The target is a small Trm112 family protein from the archaeal group Nitrososphaerota. The site is a methionine-rich helix near its N-terminus, together with neighbouring loops and a little strand.

Target sequence: MNKKMIDMLVCPIDKQFPLELHEVKSKQEAILEGVLFCSKCSRFYPIIEEIPIMLPDELRDKKQDMDFLEKNKQKLPQKIIKDAKPWHL

The starting binder is an antibody Fv: VH: EVQLQQSGAELARPGASVKLSCKASGYTFTRAVIQWVKQRPGQGLEWIGAINPAYGVTRYIQNFKGKATLTADKSSSTAYMQLSSLASEDSAVYYCARINNYHRSFYADYWGQGTSVTVSS VL: DIVMTQSPASLSMAIGEKVTIRCITSTDISKDLNWYQQKPGEPPKLLISEATNLQPGVPSRFSSSGYGTDFVFTIENMLSEDVADYYCLQDKSIPYTFGGGTKLEIK

Here is the predicted structure of the unmutated complex.
């Protein structure tokens, strides 16, 4: 995901803008891995292989999301790791 | 090959509305942003706004808020711009362009051929 | 909104001469500036992205430099096929904004 795409994204649940961008792995302007975080509902949306997984809760893959959080827990804020929705560590 | 095919020329009366289309092919429609640009005869380029087709997220420059409405149909890979309350200053060529989001790039790389709108009384 | 001041508005050059077009921005846009060429009856064509990145198929006589607020577009050894309108565009922040354009003609 290019960093500028943030201006064209909203929370899929409550349409909050802007979303918080938390970079985990980047190359130049591209976000390879990271988190888009909604400050209104506290949902996180992982960016995996440059693709933001911006889905409603019922379409999310819990195992994939929890594995992502565990993998990246040292690089992400506690409000995401410990307190985010739809689930957290 | 990426292509943006725009709809044909429009002739409209003052106060009417027109809906322009921009059909995309050769890429995943929901993976890129579509921007719209106005050019009056003999004038420069004006940025109107952009749409992210994946979520219907729209952004506009202030002068076009209330004038232009951007929509997208994912099933047909088509972006639309509706121009409302047409006046003579809306007579222009309107372009759509793809803002690519592949490989660290984020710029308009492919453009439609343009749609001419003529507003006459 | 970021104001783009492009100069000159028009320019007449002889074949083989160096063309210089300048774009000044009202705020720091880092490298987020693109250059477009537009020939009569055609859509704009992207020549340069991210201030310095020449697009595939664009001749090497085209170049650009700059960072922040001051950007320069250059054509070395102008050819008749370079007669066109040229525009800078900032894509640092929405709304995106174009410069006023430069009409390039042969002297």
């Amino acid at each position: 995901m290019n960093k500028k795409m943030i201006d064209m994204l909203v929370c899929p649940i409550d349409k909050q803008f802007p979303l918080e961008l938390h970079e985990v792995k980047s190359k130049q302007e591209a976000i390879l891995e990271g988190v888009l975080f909604c400050s209104k509902c506290s949902r996180f949306y992982p960016i995996i292989e440059e693709i933001p997984i911006m889905l409603p809760d019922e379409l999310r893959d819990k195992k994939q999301d929890m594995d992502f959080l565990e993998k990246n827990k040292q690089k992400l804020p506690q409000k995401i790791i410990k307190d985010a929705k739809p689930w957290h560590l | 090959e990426v292509q943006l095919q725009q709809s044909g020329a429009e002739l409209a009366r003052p106060g009417a509305s027109v809906k322009l289309s921009c059909k995309a092919s050769g890429y995943t429609f929901t993976r890129a942003v579509i921007q719209w640009v106005k050019q009056r005869p003999g004038q420069g380029l004006e940025w109107i706004g952009a749409i992210n087709p994946a979520y219907g997220v729209t952004r506009y420059i202030q002068n076009f808020k209330g004038k232009a409405t951007l929509t997208a149909d994912k099933s047909s890979s088509t972006a639309y711009m509706q121009l409302s309350s047409l006046a003579s200053e809306d007579s222009a060529v309107y372009y759509c362009a793809r803002i690519n989001n592949y490989h660290r790039s984020f710029y308009a790389d492919y453009w439609g051929q343009g749609t001419s709108v003529t507003v006459s009384s | 909104d970021i104001v783009m001041t492009q100069s000159p508005a028009s320019l007449s050059m002889a074949i083989g001469e160096k063309v210089t077009i300048r774009c000044i921005t009202s705020t720091d846009i880092s490298k987020d500036l693109n250059w477009y060429q537009q020939k009569p009856g055609e859509p704009p064509k992207l020549l340069i992205s991210e201030a310095t990145n020449l697009q595939p198929g664009v001749p090497s006589r085209f170049s650009s430099s700059g960072y922040g607020t001051d950007f320069v577009f250059t054509i070395e050894n102008m050819l008749s096929e370079d007669v066109a309108d040229y525009y800078c565009l900032q894509d640092k922040s929405i709304p995106y904004t174009f410069g006023g354009g430069t009409k390039l003609e042969i002297k």

Nothing here is measured: every structure and every effect on binding is a computed prediction. Numbering runs sequentially along each chain. Binder residues are marked heavy or light, and all others belong to the target.

At the start, heavy V33, A50, N52, V57 and R59 gather around target M8, along with light I94. Heavy F106 lies against target N2, K4 and M5, while light D32 and D91 form salt bridges with target K4.

Should I expect V to F at heavy position 57, together with S to G at heavy position 105, to boost binding?

Prediction: Yes, a boost is likely. Heavy F57 keeps the valine's contacts with target M8, L9 and V10 and also reaches F17, while heavy position 105 only grazes N2 either way. The larger ring plausibly covers this hydrophobic patch better, though the mutations arrive together and neither can claim the credit. Both enter the running best.

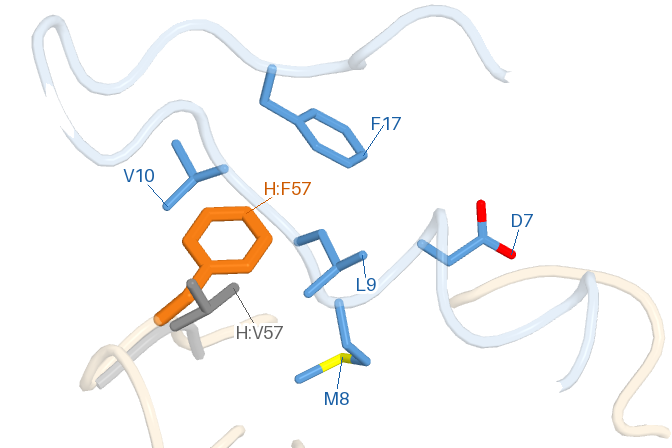
V to F at heavy position 57, with the old side chain gray, the new one orange, and target D7, M8, L9, V10 and F17 blue. Throughout, dashed lines are the polar contacts of just the one model drawn; the description keeps to bonds found in a majority of the models.

Judge the design with V to L at heavy position 33: does binding drop?

Prediction: No, it holds steady. Leucine rests against target M5 and M8 just as valine does, so the extra carbon finds no new partner. The running best keeps valine.

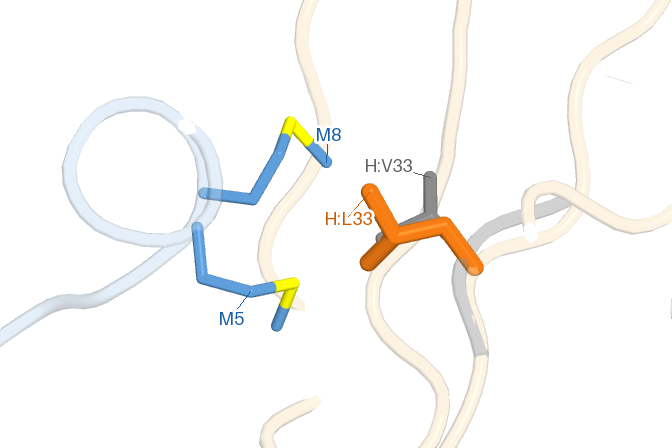
V to L at heavy position 33, beside target M5 and M8.

In which direction does F to Y at heavy position 57 push binding?

Prediction: Downward. Tyrosine still meets target M8, V10 and F17 but loses L9. Its hydroxyl may be a poor fit for such greasy surroundings, and phenylalanine stays.

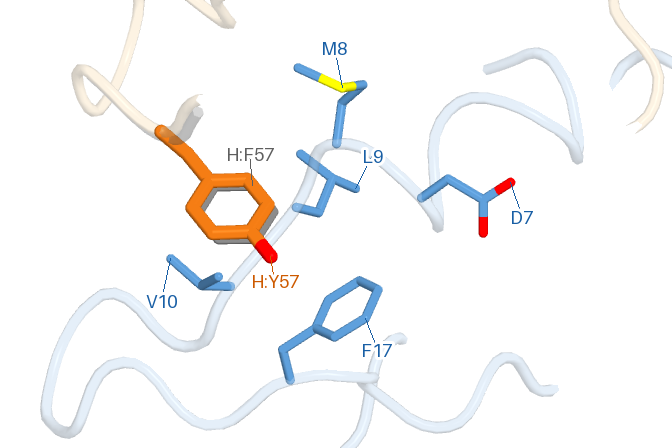
F to Y at heavy position 57, with target M8, L9, V10 and F17.

I'm deciding whether to order the design with R to W at heavy position 59 and Y to K at heavy position 102. Does it bind better or worse than the running best?

Prediction: Far worse. Heavy R59 hydrogen-bonds to the backbone of target D7 and lies against M8 and F17, whereas tryptophan keeps only M8. Nearby, heavy N52 loses its packing with M8, and heavy F57 parts from M8 and F17.

Heavy K102 gains a backbone hydrogen bond to N2 where tyrosine had no lasting contact. Hydrogen bonds also appear from heavy H103 to E50 and heavy G105 to N2, and light Y96 meets M8. These gains apparently cannot offset the disruption, and neither mutation is kept.

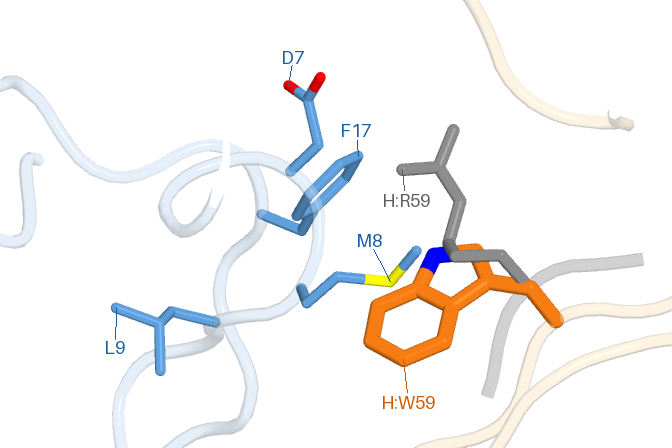
R to W at heavy position 59, with target D7, M8, L9 and F17.

Should I expect H to Y at heavy position 103 to boost binding?

Prediction: No, expect no change. Tyrosine settles against target A30 and E50, which histidine only brushes, but the closer contact brings no evident benefit. The running best is unchanged.

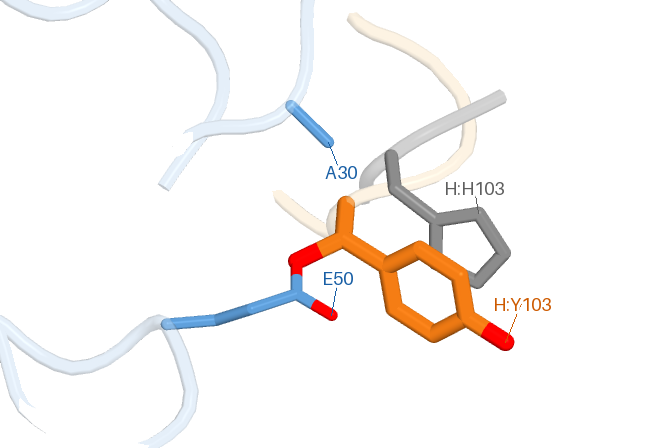
H to Y at heavy position 103, beside target A30 and E50.

Judge the design with H to D at heavy position 103: does binding drop?

Prediction: No, it climbs. Aspartate gives up histidine's faint contacts with target A30 and E50, while its neighbour, heavy R104, now lies against E50. The mutation may help position that arginine, though the contacts alone do not establish this. Heavy D103 joins the running best.

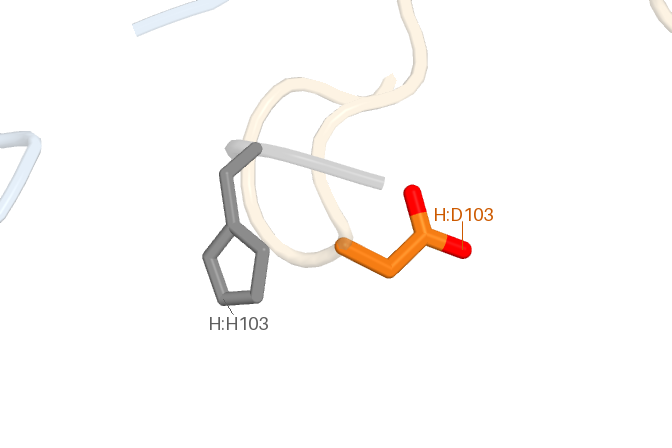
H to D at heavy position 103, with the old binder laid onto the new pose and no target residue close enough to draw.

In which direction does F to A at heavy position 106 push binding?

Prediction: Steeply downward. Phenylalanine covers target N2, K4 and M5 and, in the running best, makes a backbone hydrogen bond to K4. Alanine holds none of these. Heavy R104 also loses its hold on N2 and A30, and light D32 ends up near the like-charged E29. The ring seems to brace the surrounding interface, and it stays.

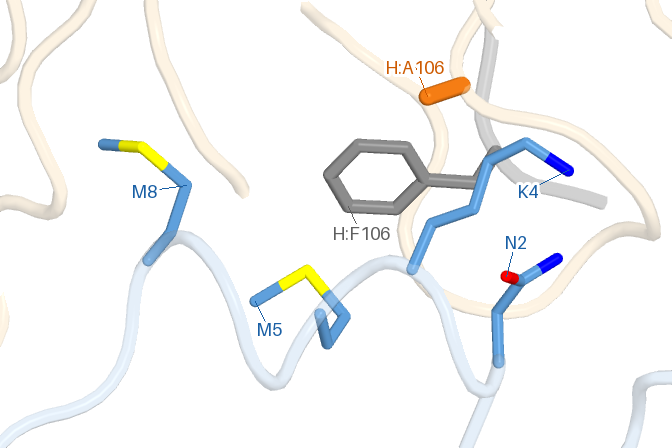
F to A at heavy position 106, with target N2, K4, M5 and M8.

Suppose I order F to W at heavy position 106 with K to R at light position 92. Does that bind better or worse than the running best?

Prediction: Neither, it's about the same. Tryptophan covers target N2, K4 and M5, although the backbone hydrogen bonds to K4 from this position and from light D91 disappear. Light position 92 trades a glancing contact with D7 for one with K4. Another aromatic ring appears tolerable at heavy position 106, but neither mutation is carried forward.

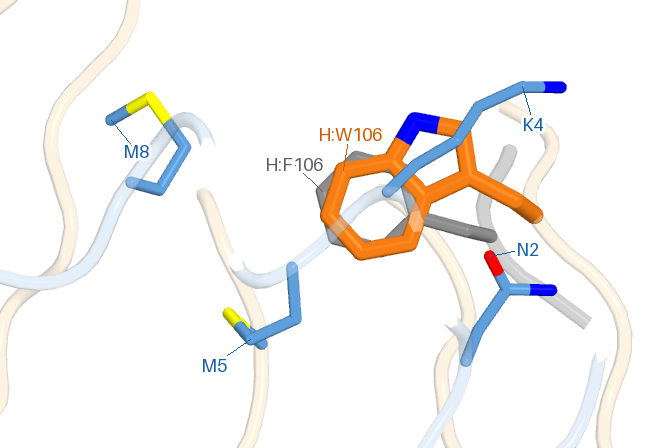
F to W at heavy position 106, with target N2, K4, M5 and M8.

Should I expect R to N at heavy position 59 to boost binding?

Prediction: No, expect a large decline. Asparagine preserves the hydrogen bond to the target D7 backbone but loses M8 and F17. Heavy Y55 also loses V10, and new contacts from light I94 to D7 and light Y96 to M8 do not compensate. The hydrogen bond alone seems insufficient, so arginine remains.

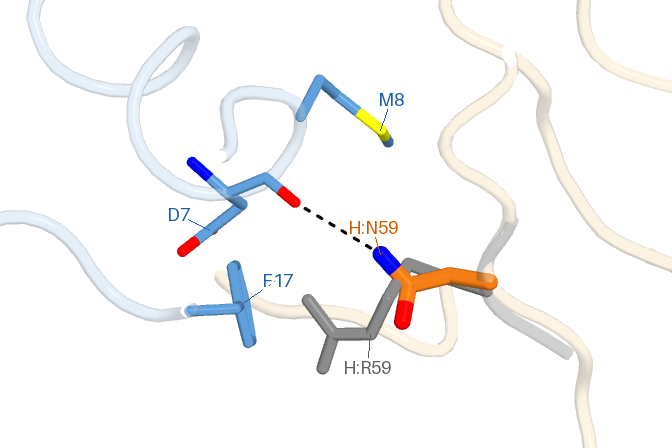
R to N at heavy position 59, with target D7, M8 and F17.

Judge the design with R to V at heavy position 59: does binding drop?

Prediction: Yes, it drops sharply. Valine only skims target D7 and M8, with no hydrogen bond and no reach to F17. Light Y96 picks up M8, but heavy N52 loses its packing with M8, heavy Y55 loses V10, and light D91 loses its backbone hydrogen bond to K4. The short side chain seems to loosen much of the site and is not kept.

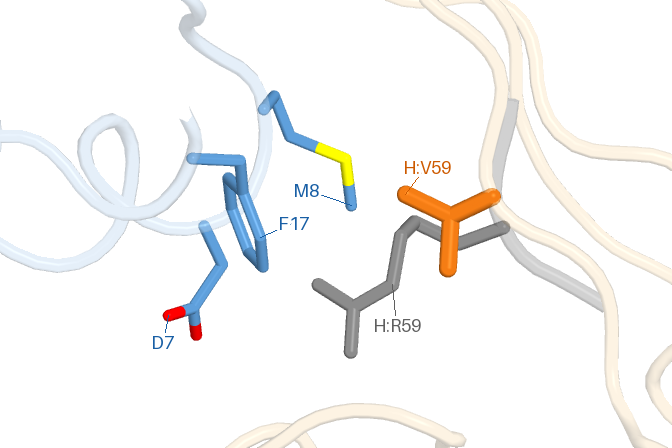
R to V at heavy position 59, with target D7, M8 and F17.

In which direction do F to W at heavy position 57 and D to G at light position 32 push binding?

Prediction: Far downward. Beforehand, heavy F57 touches target M8, V10 and F17, and light D32 pairs with K4. Afterwards the binder cannot be placed reliably, so there are no new contacts to interpret. Extra bulk, the missing charge or both could be responsible, and both mutations are dropped.

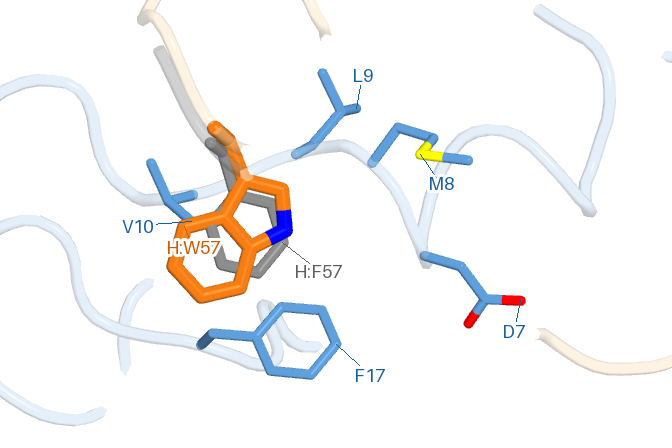
F to W at heavy position 57, with target M8, L9, V10 and F17.

If I order G to T at heavy position 105, does it bind better or worse than the running best?

Prediction: About the same. Threonine, like glycine and the original serine, only grazes target N2, which suggests that little depends on this side chain. Glycine stays.

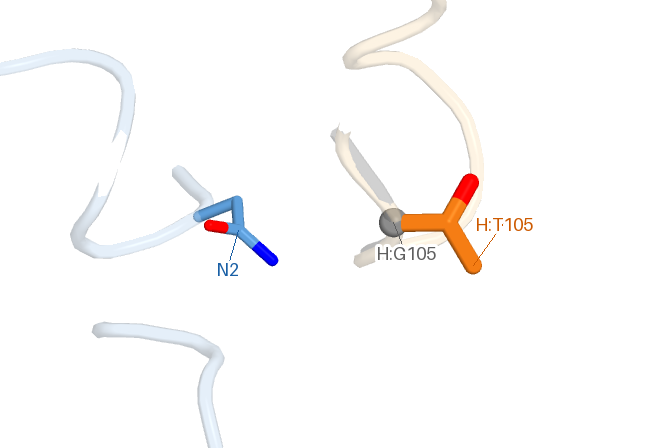
G to T at heavy position 105, beside target N2.

Should I expect R to M at heavy position 59 to boost binding?

Prediction: No, expect a steep decline. Methionine retains target M8 but loses F17 and the hydrogen bond to D7. Light I94 gains D7 and light Y96 gains M8, while heavy Y55 loses V10 and heavy R104 no longer rests on E50. Arginine stays, apparently because it combines a long reach with a hydrogen-bonding tip.

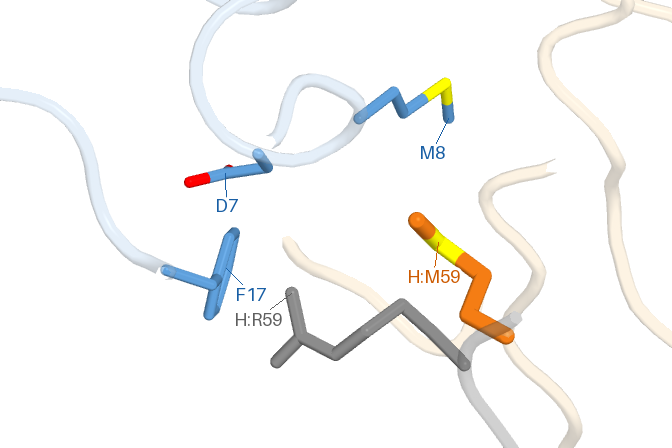
R to M at heavy position 59, with target D7, M8 and F17.

Judge the design with D to T at light position 91: does binding drop?

Prediction: Yes, it drops a long way. The salt bridge and backbone hydrogen bond to target K4 give way to a faint touch, and heavy F106 loses its own backbone hydrogen bond to K4. Light D32 and light E50 also come near the negatively charged target E29. A neutral hydroxyl seems a poor substitute for a carboxylate beside this lysine, so aspartate remains.

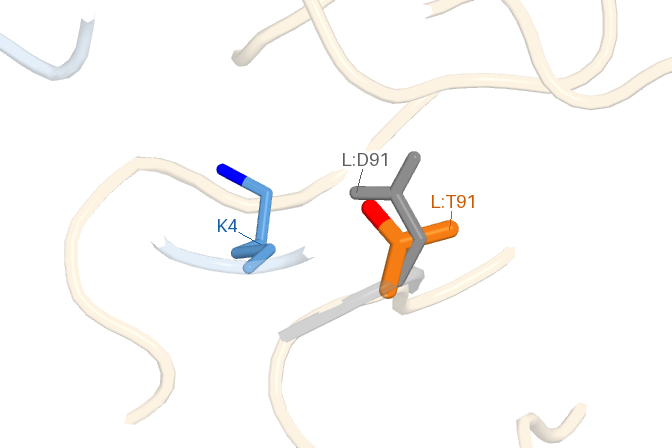
D to T at light position 91, beside target K4.

In which direction does F to Y at heavy position 57 push binding now that heavy D103 is present?

Prediction: Downward again. This time both rings contact target M8, V10 and F17, and it is heavy Y55 that loses V10. The earlier loss of L9 therefore cannot explain both results, whereas a cost for placing a hydroxyl near hydrophobic residues could. Phenylalanine is retained.

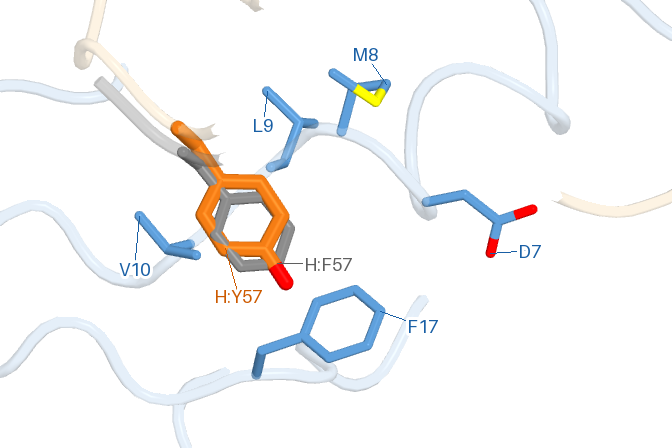
F to Y at heavy position 57, with target D7, M8, L9, V10 and F17.

I'm weighing an order for Y to Q at heavy position 55. Does it bind better or worse than the running best?

Prediction: Better; binding improves. Tyrosine spreads across target L9, V10, P12 and M54. Glutamine touches only V10, but hydrogen-bonds to its backbone. Satisfying a backbone polar group may be worth more here than the ring's broad coverage. Heavy Q55 enters the running best.

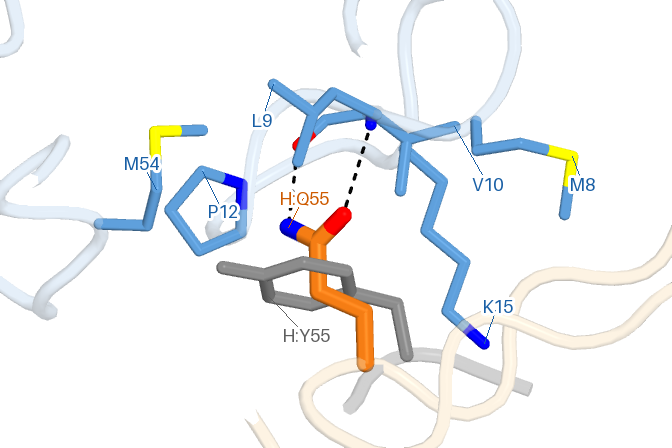
Y to Q at heavy position 55, with target L9, V10, P12 and M54.

Should I expect R to G at heavy position 31, together with D to I at light position 32, to boost binding?

Prediction: No, expect a decline. Heavy position 31 loses only a marginal contact with target I51, while light I32 forfeits the salt bridge and close contact with K4. Heavy R104 also loses a salt bridge to E50, though heavy Q55 gains L9. The missing charge pairs are a plausible cause, but the two mutations cannot be separated, and neither is kept.

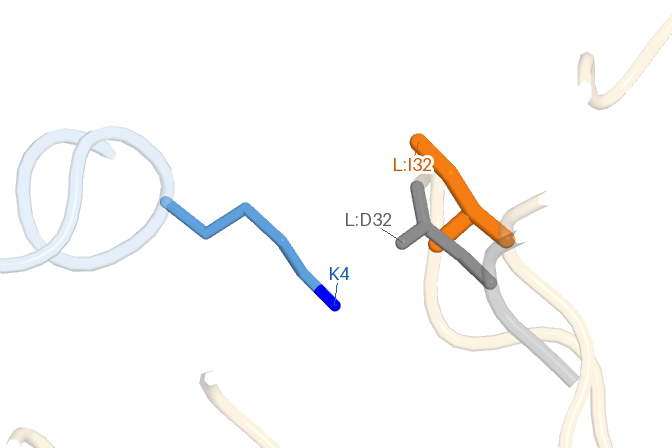
D to I at light position 32, beside target K4.

Judge the design with N to G at heavy position 52: does binding drop?

Prediction: Yes, it drops. Asparagine nestles against target M8 and hydrogen-bonds to its backbone. Glycine scarcely reaches it, and heavy F57 loses L9 as well. The amide probably helps fasten this binder loop to the end of the target helix, and it stays.

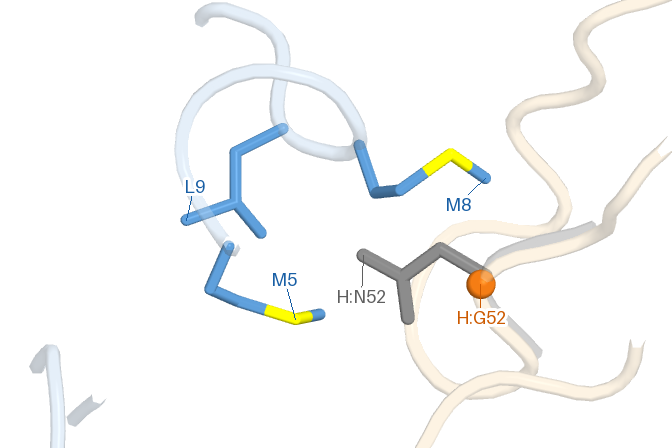
N to G at heavy position 52, with target M5, M8 and L9.

The best design overall carries Y to Q at position 55, V to F at position 57, H to D at position 103 and S to G at position 105, all in the heavy chain. It is predicted to bind far better than the start, with a confidently modelled interface.

Final sequence: VH: EVQLQQSGAELARPGASVKLSCKASGYTFTRAVIQWVKQRPGQGLEWIGAINPAQGFTRYIQNFKGKATLTADKSSSTAYMQLSSLASEDSAVYYCARINNYDRGFYADYWGQGTSVTVSS VL: DIVMTQSPASLSMAIGEKVTIRCITSTDISKDLNWYQQKPGEPPKLLISEATNLQPGVPSRFSSSGYGTDFVFTIENMLSEDVADYYCLQDKSIPYTFGGGTKLEIK

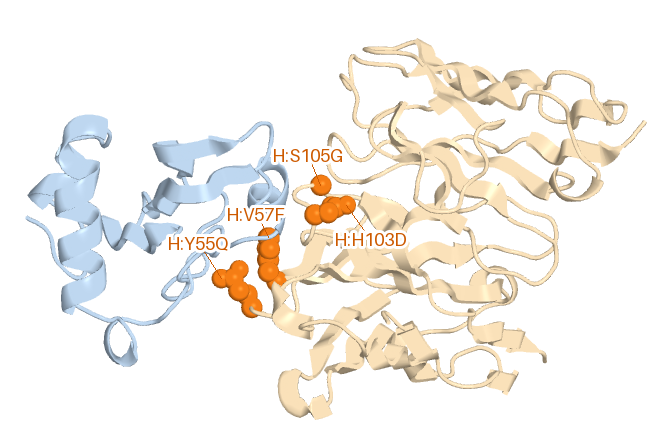
The final complex, with the target pale blue, the binder pale orange and the side chains that differ from the start as orange spheres.

The predictions favor a binder that surrounds target M8 and its hydrophobic neighbours while hydrogen-bonding to the nearby backbone. That means phenylalanine at heavy position 57 and valine or leucine at heavy position 33, with heavy R59, N52 and Q55 bonding to the backbones of target D7, M8 and V10 respectively. Around target K4, they favor acidic side chains at light positions 32 and 91 and a large aromatic ring at heavy position 106. At the edge, heavy position 103 does best as aspartate despite having no lasting target contact, and heavy position 105 accepts glycine or threonine.

They argue against replacing heavy R59, stripping the side chain from heavy N52 or F106, adding a hydroxyl to heavy F57, or removing negative charge beside target K4. More contact is not automatically better: at heavy position 55, the predictions prefer a slimmer polar side chain with a backbone partner to a broad ring.